# Side-chain changes in a minibinder against the nitrogen regulatory protein PII

Target, bacterial PII: MWDMQKYTIDVMIITCIVERGAADDVVEAAKKAGAKAATISFARGTGIRERLGLLGIAIQPEKEIIEIGVHPSRADAVFHAMAEAGKLHLPGKGFIYMTQAVKALTYIPEATDQPQP

Starting minibinder, 91 residues: SDLTVDVPAELTNPETGRTFEVRRFFFDFAPGEPPDPENDALFEAAQVNIARRLLAQGLTKRMIRELARRIREKGARIADLAARGFEEAIQ

Backbone model:
């Protein structure tokens, strides 16, 4: 039985795309800057058609993708540490960006389980 | 000591025949600490974002569901959170 109380939080998601083999240094820098978890992933497909936008970034087989959810109060520090560790100011080293997740209010007094659309 | 879960997966989109080598490493930087609902929510939100990106790259909802199942098989709490995020993304 799950608890009735859910929390609404602001979340920043930091996405960092680096060369193969570079993700471990970036993840360590994020940890030292206060991140509590991280995910490293990649996808390599055969027969994938490239599409405009996000697919062009995600289909490079020599890249690793790091994704970290952080509280906004820590986001700039974590972002900076990751960018420095990845040497992202240098050509060809990678790309980093941060997005805000849509905020949802899930707490309802008196224990109803109605999610907000 | 930080690496908690390694989920190697190869999935094929049955409509296009495209095969994805999809591999996940989940890191829990505080594995001995009590669960923190805020940190859990931060991690789960990132997993929803990852799953949405995988859909945009050509994985189907069925493939995301299978990946969530393989993640959950690892049994670690962080894997359960990640699977929840993937399942949420395809609802």
């Amino acid at each position: 039985m799950w608890d009735m109380q859910k929390y609404t939080i602001d979340v920043m998601i930091i996405t960092c795309i680096v060369e193969r083999g570079a993700a471990d240094d970036v993840v360590e820098a994020a940890k030292k800057a206060g991140a509590k978890a991280a995910t490293i992933s990649f996808a390599r497909g055969t027969g994938i058609r490239e599409r405009l936008g996000l697919l062009g970034i995600a289909i490079q087989p020599e890249k690793e993708i790091i994704e970290i959810g952080v509280h906004p109060s820590r986001a700039d520090a974590v972002f900076h540490a990751m960018a420095e560790a990845g040497k992202l100011h240098l050509p060809g080293k990678g790309f980093i960006y941060m997005t805000q997740a849509v905020k949802a209010l899930t707490y309802i007094p008196e224990a109803t389980d109605q999610p907000q659309p | 000591s930080d690496l908690t879960v390694d989920v190697p997966a190869e999935l094929t989109n049955p409509e296009t025949g495209r095969t994805f080598e999809v591999r996940r490493f989940f890191f829990d930087f505080a594995p001995g600490e009590p669960p923190d609902p805020e940190n859990d929510a931060l991690f789960e939100a990132a997993q929803v974002n990852i799953a949405r990106r995988l859909l945009a790259q050509g994985l189907t909802k069925r493939m995301i569901r299978e990946l969530a199942r393989r993640i959950r098989e690892k049994g670690a709490r962080i894997a359960d959170l990640a699977a929840r995020g993937f399942e949420e993304a395809i609802q």

The site centred on a target strand running from Ala37 to Gly45, which paired with the binder's second strand. On one side lay a target helix bearing Asp24, Val27 and Lys31. On the other, the binder's first helix covered the target's Ile9, Val11, Ile13, Glu67 and His71.

All structures and outcomes here were model predictions, and experiments might show otherwise. Each candidate carried changes to the binder and was compared with the baseline, the best design up to that point.

## Arginine in place of Phe25, isoleucine in place of Glu44

This candidate was predicted to bind far more tightly, and it became the baseline. On the binder's pairing strand, Phe25 had rested against the target's Ile40. Arginine kept the backbone hydrogen bond to that residue and added salt bridges to the target's Asp24 and Glu64. Position 44, in the first helix, made no steady contact either way. Matching a positive charge to an acidic patch was the likelier source of the gain, although neither change was tested alone.

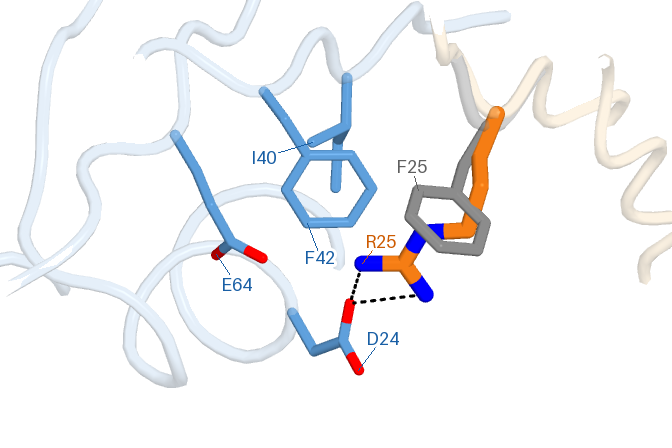
Arginine in place of Phe25 near the target's Asp24, Ile40, Phe42 and Glu64, with the old side chain gray, the new one orange and target residues blue. These views use one predicted model apiece and draw its polar contacts as dashes; the discussion ignores those that don't recur across predictions.

## Valine in place of Pro37, serine in place of Asn39, glutamine in place of Arg53

Predicted affinity held level, and the baseline was kept. All three positions lay in the binder's first helix. Valine added the target's Ile108 to proline's contact with Glu110, and serine met the target's Lys36 as asparagine had. Neutral glutamine gave up the salt bridge to the target's Glu67, so that bridge was either dispensable or offset by new contacts.

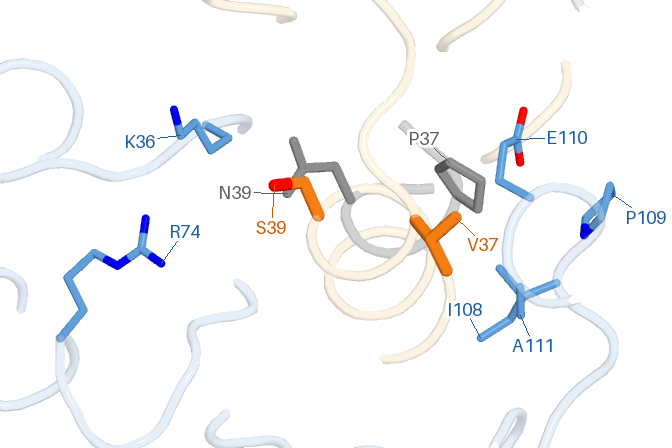
Valine in place of Pro37 and serine in place of Asn39, with the target's Lys36 and Ile108 to Ala111.

## Tyrosine in place of Phe27, glutamate in place of Pro37, valine in place of Ile50

The model found this candidate about as likely to bind, so it was not adopted. On the pairing strand, tyrosine preserved the ring's packing against the target's Val27, Ala38 and Ile40 and added a hydrogen bond to Asp24. In the helix, Glu37 lost the target's Glu110, and the shorter Val50 reached Glu67 but no longer Thr39. The binder's Arg25 also lost its bridge to the target's Glu64.

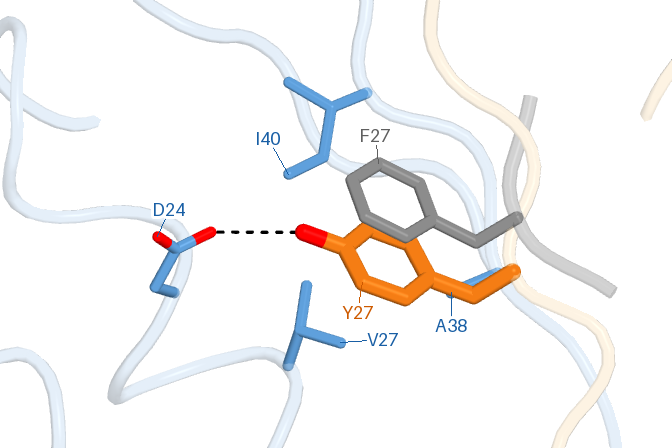
Tyrosine in place of Phe27, with the target's Asp24, Val27, Ala38 and Ile40.

## Methionine in place of Phe29, aspartate in place of Glu38, tyrosine in place of Phe43

Predicted affinity fell steeply, and the changes were discarded. Phe29, in the loop after the pairing strand, lay among the target's Val27, Lys31 and Ala35 to Ala38, and methionine touched the same residues. In the helix, Asp38 remained marginal and Tyr43 still met the target's Ala37. These contacts did not explain the fall, though a flexible chain may have filled the hollow less well than a rigid ring.

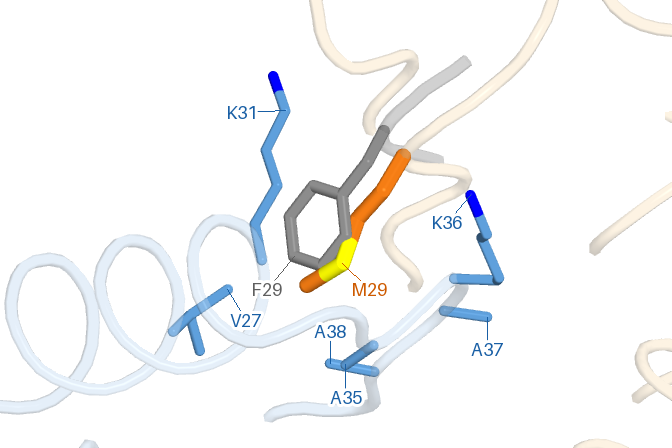
Methionine in place of Phe29, with the target's Val27, Lys31 and Ala35 to Ala38.

## Lysine in place of Arg24, glutamate in place of Ile78

The pair was predicted to bind worse and was dropped. Arg24, on the pairing strand, had packed against and hydrogen-bonded to the target's Ser41, whereas lysine lay against Thr39. Ile78, in the third helix, had only grazed the target's Ala37, and glutamate made no steady contact. Leaving Ser41 uncovered, or putting a charge where a hydrophobic residue had been, could have been responsible.

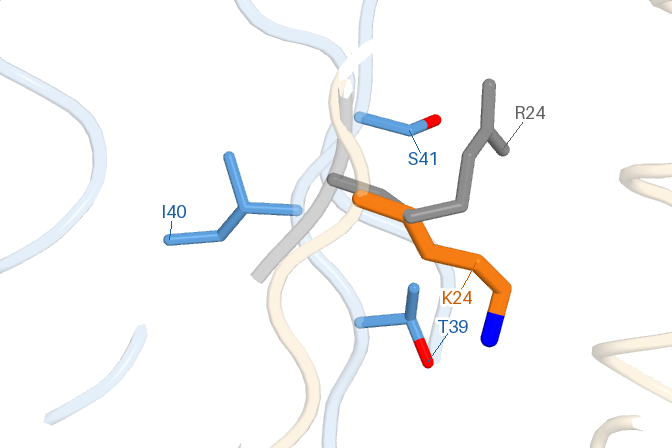
Lysine in place of Arg24, with the target's Thr39, Ile40 and Ser41.

## Valine in place of Arg23, tyrosine in place of Phe29

By the model, this candidate was less likely to bind, and the baseline stood. Valine retained the strand's backbone bond and packing with the target's Phe42. Tyrosine traded packing against the target's Val27 for a hydrogen bond to its backbone, suggesting that a hydroxyl suited this largely nonpolar hollow poorly. The binder's Arg25 also lost the target's Glu64.

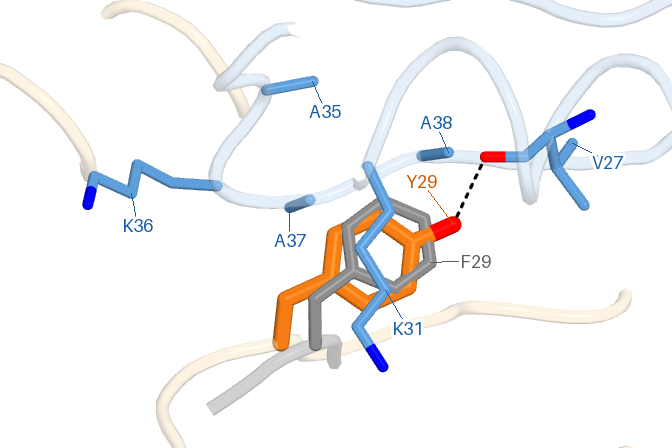
Tyrosine in place of Phe29, with the target's Val27, Lys31 and Ala35 to Ala38.

## Valine in place of Phe27, tryptophan in place of Gln47

Predicted binding was far weaker, and neither change was kept. Valine held the backbone bond to the target's Ala38 but lost all the ring's packing against Val27, Ala38 and Ile40. In the helix, tryptophan preserved glutamine's hydrogen bond to the target's Thr39 and added packing there. Polar contacts from the binder's positions 23 to 25 also disappeared, so removing the ring may have loosened the whole strand.

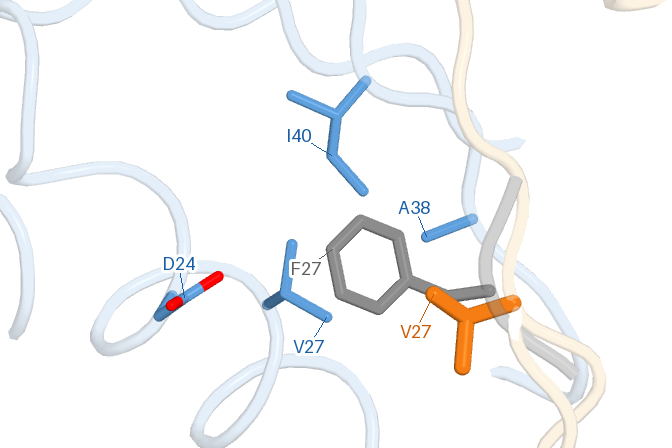
Valine in place of Phe27, with the target's Asp24, Val27, Ala38 and Ile40.

## Aspartate in place of Glu21, phenylalanine in place of Ile50, leucine in place of Arg53

These changes lowered predicted affinity and were set aside. On the strand, Asp21 exchanged packing against the target's Phe42 and Arg44 for a backbone bond to Arg44. In the helix, Phe50 lay against the target's Ser41 instead of Thr39. Leucine could not bridge to the target's Glu67, although the binder's Arg24 took over that role. Hydrophobic bulk beside this carboxylate was plausibly unfavorable.

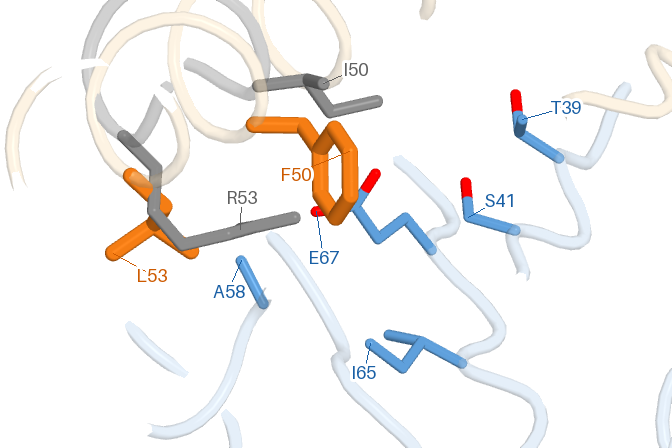
Phenylalanine in place of Ile50 and leucine in place of Arg53, with the target's Thr39, Ser41, Ile65 and Glu67.

## Glycine in place of Pro37, glutamate in place of Leu42, valine in place of Ala45

The candidate was predicted to bind about equally well, leaving the baseline unchanged. Glutamate kept leucine's packing against the target's Val11, Val70 and His71, while adding a hydrogen bond to the His71 backbone and a salt bridge to Arg74. This helix position evidently had room for a charged tip. Val45 reached the target's Ile13, while Gly37 lost contact with Glu110.

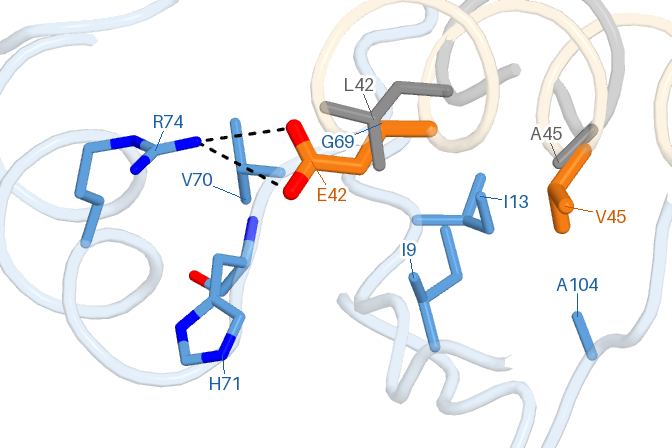
Glutamate in place of Leu42 and valine in place of Ala45, with the target's Ile9, Ile13, Gly69 to His71 and Arg74.

## Tryptophan in place of Arg23, leucine in place of Phe29, threonine in place of Ala41

This combination was predicted to bind more weakly and was rejected. Trp23 maintained the contacts with the target's Phe42, and Thr41, in the helix, added the target's Thr106 to its contact with Ile9. The smaller Leu29 no longer reached the target's Ala38. Each replacement of Phe29 had thus accompanied a decline, implicating its ring, though always alongside other changes.

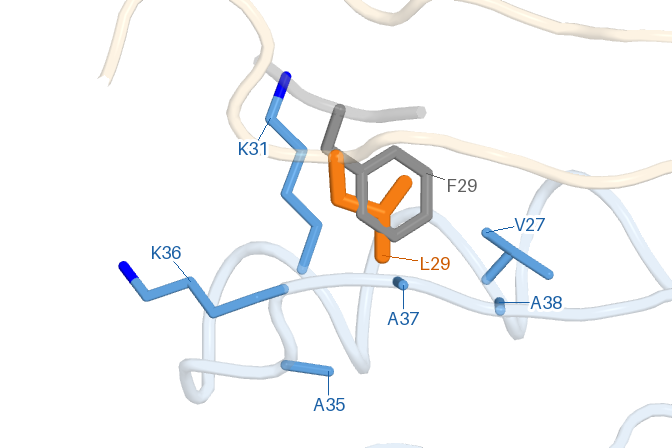
Leucine in place of Phe29, with the target's Val27, Lys31 and Ala35 to Ala38.

## Arginine in place of Glu21, glutamine in place of Phe26, valine in place of Asn39

Predicted affinity was essentially unchanged, and so was the baseline. Arg21 formed a backbone bond with the target's Arg44 but brought like charges together. Gln26 only brushed the target's Thr39, where phenylalanine had packed, and Val39 preserved the contact with the target's Lys36. These positions appeared permissive.

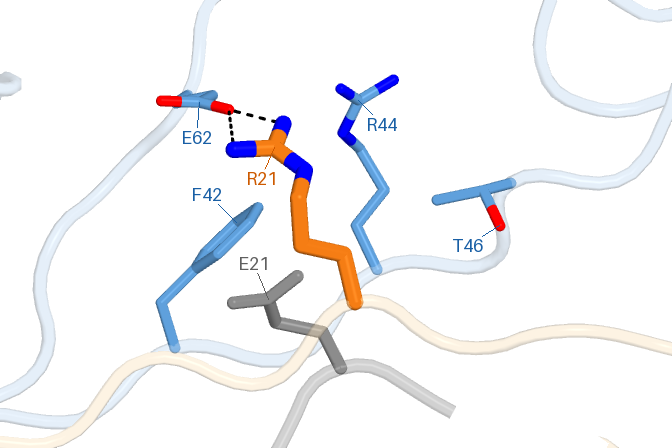
Arginine in place of Glu21, with the target's Phe42, Arg44, Thr46 and Glu62.

## Valine in place of Ala41, threonine in place of Ile78

The model rated this candidate less likely to bind, and it went no further. Valine extended the contact with the target's Ile9 to Ala104 and Thr106, while Thr78 made no steady contact. The binder's Arg24 and Arg25 lost polar links to the target's Ser41 and Glu64. Branching at 41 may have nudged the helix, or a polar residue at 78 may have weakened the binder's own packing.

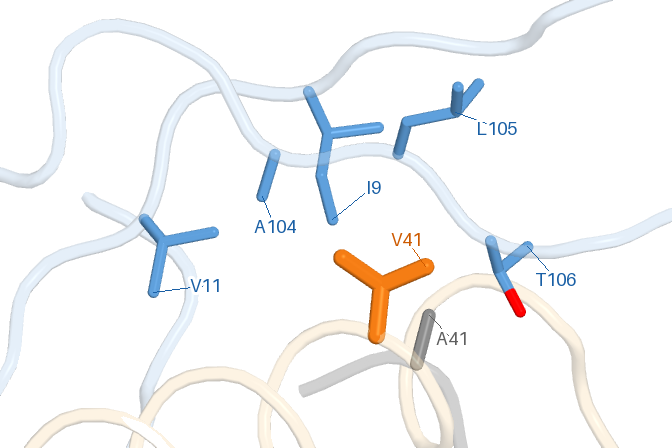
Valine in place of Ala41, with the target's Ile9, Val11 and Ala104 to Thr106.

## Valine in place of Thr19, leucine in place of Arg24, arginine in place of Leu42

Predicted affinity rose, and this candidate became the baseline. Thr19 had made no steady contact in the previous baseline, whereas valine packed against the target's Thr46 and bonded to it through the backbone, extending the strand pairing. Leu24 still covered the target's Ser41, without a hydrogen bond. Arg42 packed against the target's Val11 and Gly69 to His71 and donated a hydrogen bond to the Asp10 backbone. The credit could not be divided among the three.

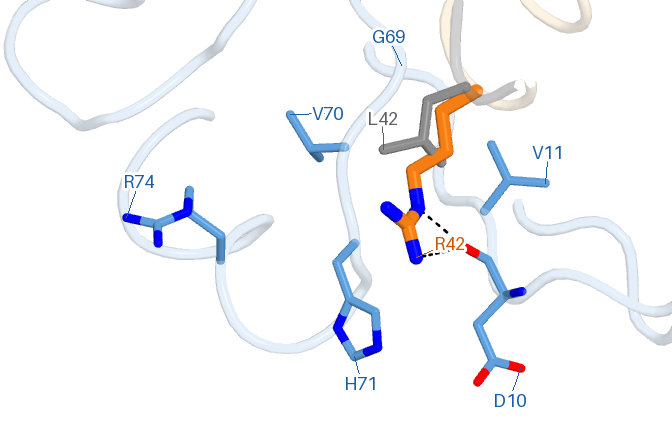
Arginine in place of Leu42, with the target's Asp10, Val11, Gly69 to His71 and Arg74.

## Asparagine in place of Val19, glutamate in place of Asp28

Binding was predicted to be much the same, so the baseline was retained. Asparagine reproduced valine's contacts with the target's Thr46, suggesting that the backbone mattered more here than a hydrophobic side chain. At the strand's other end, Glu28 only skimmed the target's Lys36, as aspartate had.

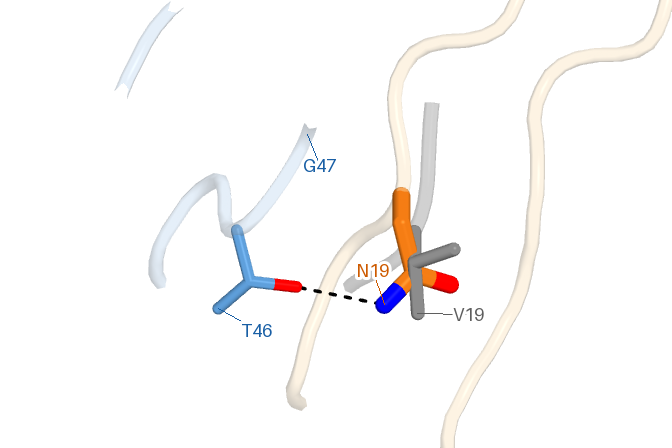
Asparagine in place of Val19, with the target's Thr46 and Gly47.

## Threonine in place of Val19, valine in place of Ile50

Predicted affinity scarcely moved, and the baseline stayed. The restored threonine lost packing against the target's Thr46 but kept the backbone pairing, while Val50 met the target's Thr39 and Glu67 as isoleucine had. Valine at 19 was therefore probably not essential to the earlier gain.

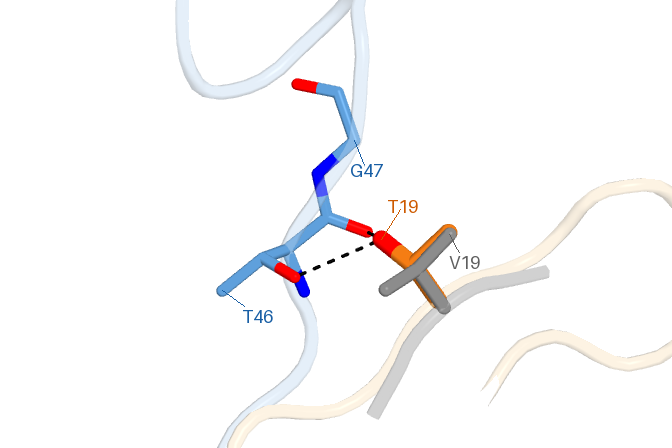
Threonine in place of Val19, with the target's Thr46 and Gly47.

## Serine in place of Asn49, arginine in place of Ile50

This candidate was predicted to bind worse and was abandoned. The shorter Ser49 lost asparagine's hydrogen bond to the target's Glu67. Arg50 hydrogen-bonded to the target's Ser41 but left Thr39 and formed no salt bridge with Glu67. As with phenylalanine, a large residue at 50 may have fitted poorly between helix and target.

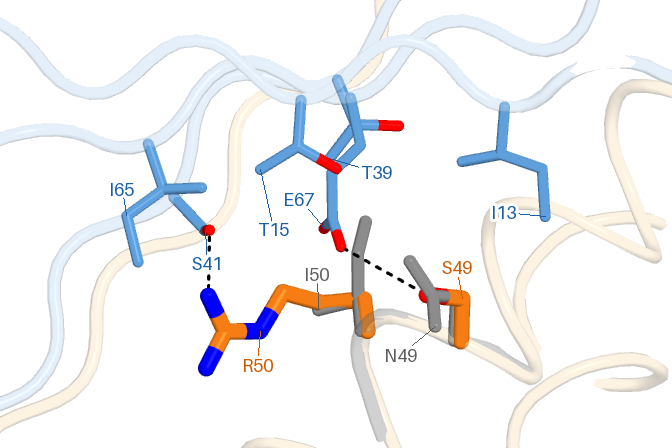
Arginine in place of Ile50 and serine in place of Asn49, with the target's Ile13, Thr39, Ser41 and Glu67.

## Asparagine in place of Phe26, phenylalanine in place of Ala45

By the model, binding was neither more nor less likely, and the changes were not kept. Asn26 added a hydrogen bond to its contact with the target's Thr39. Phe45 spread across the target's Ile9, Val11, Ala104 and Thr106, where alanine had made little contact. Why this added surface brought no benefit was unclear.

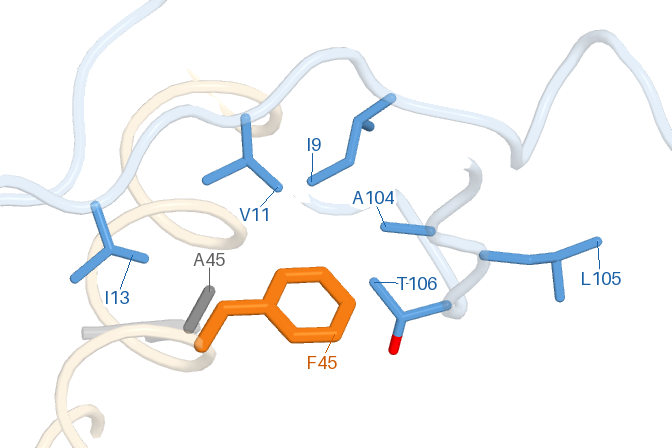
Phenylalanine in place of Ala45, with the target's Ile9, Val11, Ile13 and Ala104 to Thr106.

## Serine in place of Phe20, isoleucine in place of Phe27, leucine in place of Arg84

Predicted affinity dropped sharply, and the baseline remained. Like valine before it, Ile27 kept only the backbone bond to the target's Ala38. Ser20 lost a faint contact with the target's Arg44 to Thr46, and Leu84, in the third helix, merely brushed the target's Tyr107. The binder shifted on the target, and its Val19 lost the pairing with the target's Thr46. Loss of the ring at 27 was again the likeliest cause.

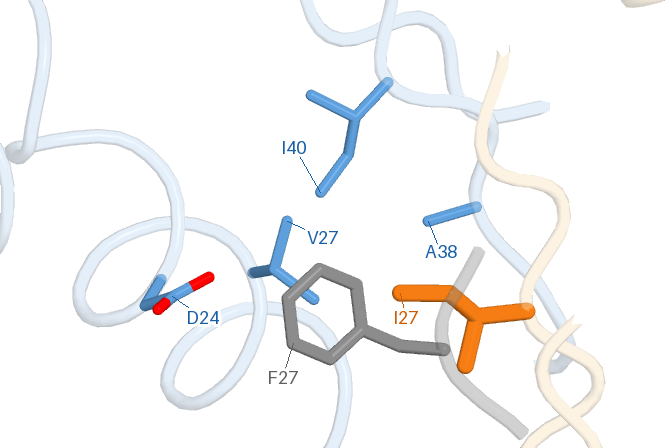
Isoleucine in place of Phe27, with the target's Asp24, Val27, Ala38 and Ile40.

## The resulting design and the target's preferences

The best design carried valine in place of Thr19, leucine in place of Arg24, arginine in place of Phe25, arginine in place of Leu42 and isoleucine in place of Glu44. It was predicted to bind far better than the starting minibinder, with a confidently modelled interface.

Final sequence: SDLTVDVPAELTNPETGRVFEVRLRFFDFAPGEPPDPENDARFIAAQVNIARRLLAQGLTKRMIRELARRIREKGARIADLAARGFEEAIQ

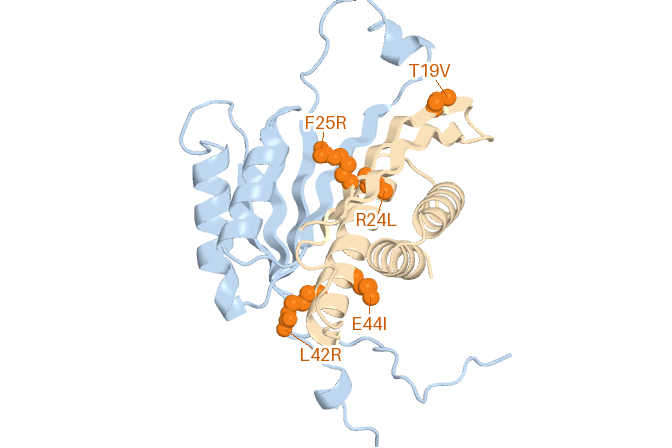
The final complex, with the target pale blue, the binder pale orange and side chains that differ from the start as orange spheres.

The predictions favored a binder whose backbone paired with the target from Lys36 to Thr46. Along that stretch, they preferred phenylalanine or tyrosine at binder position 27, phenylalanine at 29, and arginine at 25 facing the target's Asp24. Position 24 did well with leucine covering the target's Ser41, while 19, 21 and 26 accepted varied side chains.

In the binder's first helix, the model favored a long side chain at 42, with arginine reaching the target's Asp10 backbone, and isoleucine or valine at 50 beside a polar residue at 49 facing the target's Glu67. The clearest thing to avoid was an aliphatic residue at 27 or any replacement at 29. Bulk at 50, branching at 41 and polar residues at 78 also accompanied weaker predicted binding, although these changes were only ever tested in combination with others.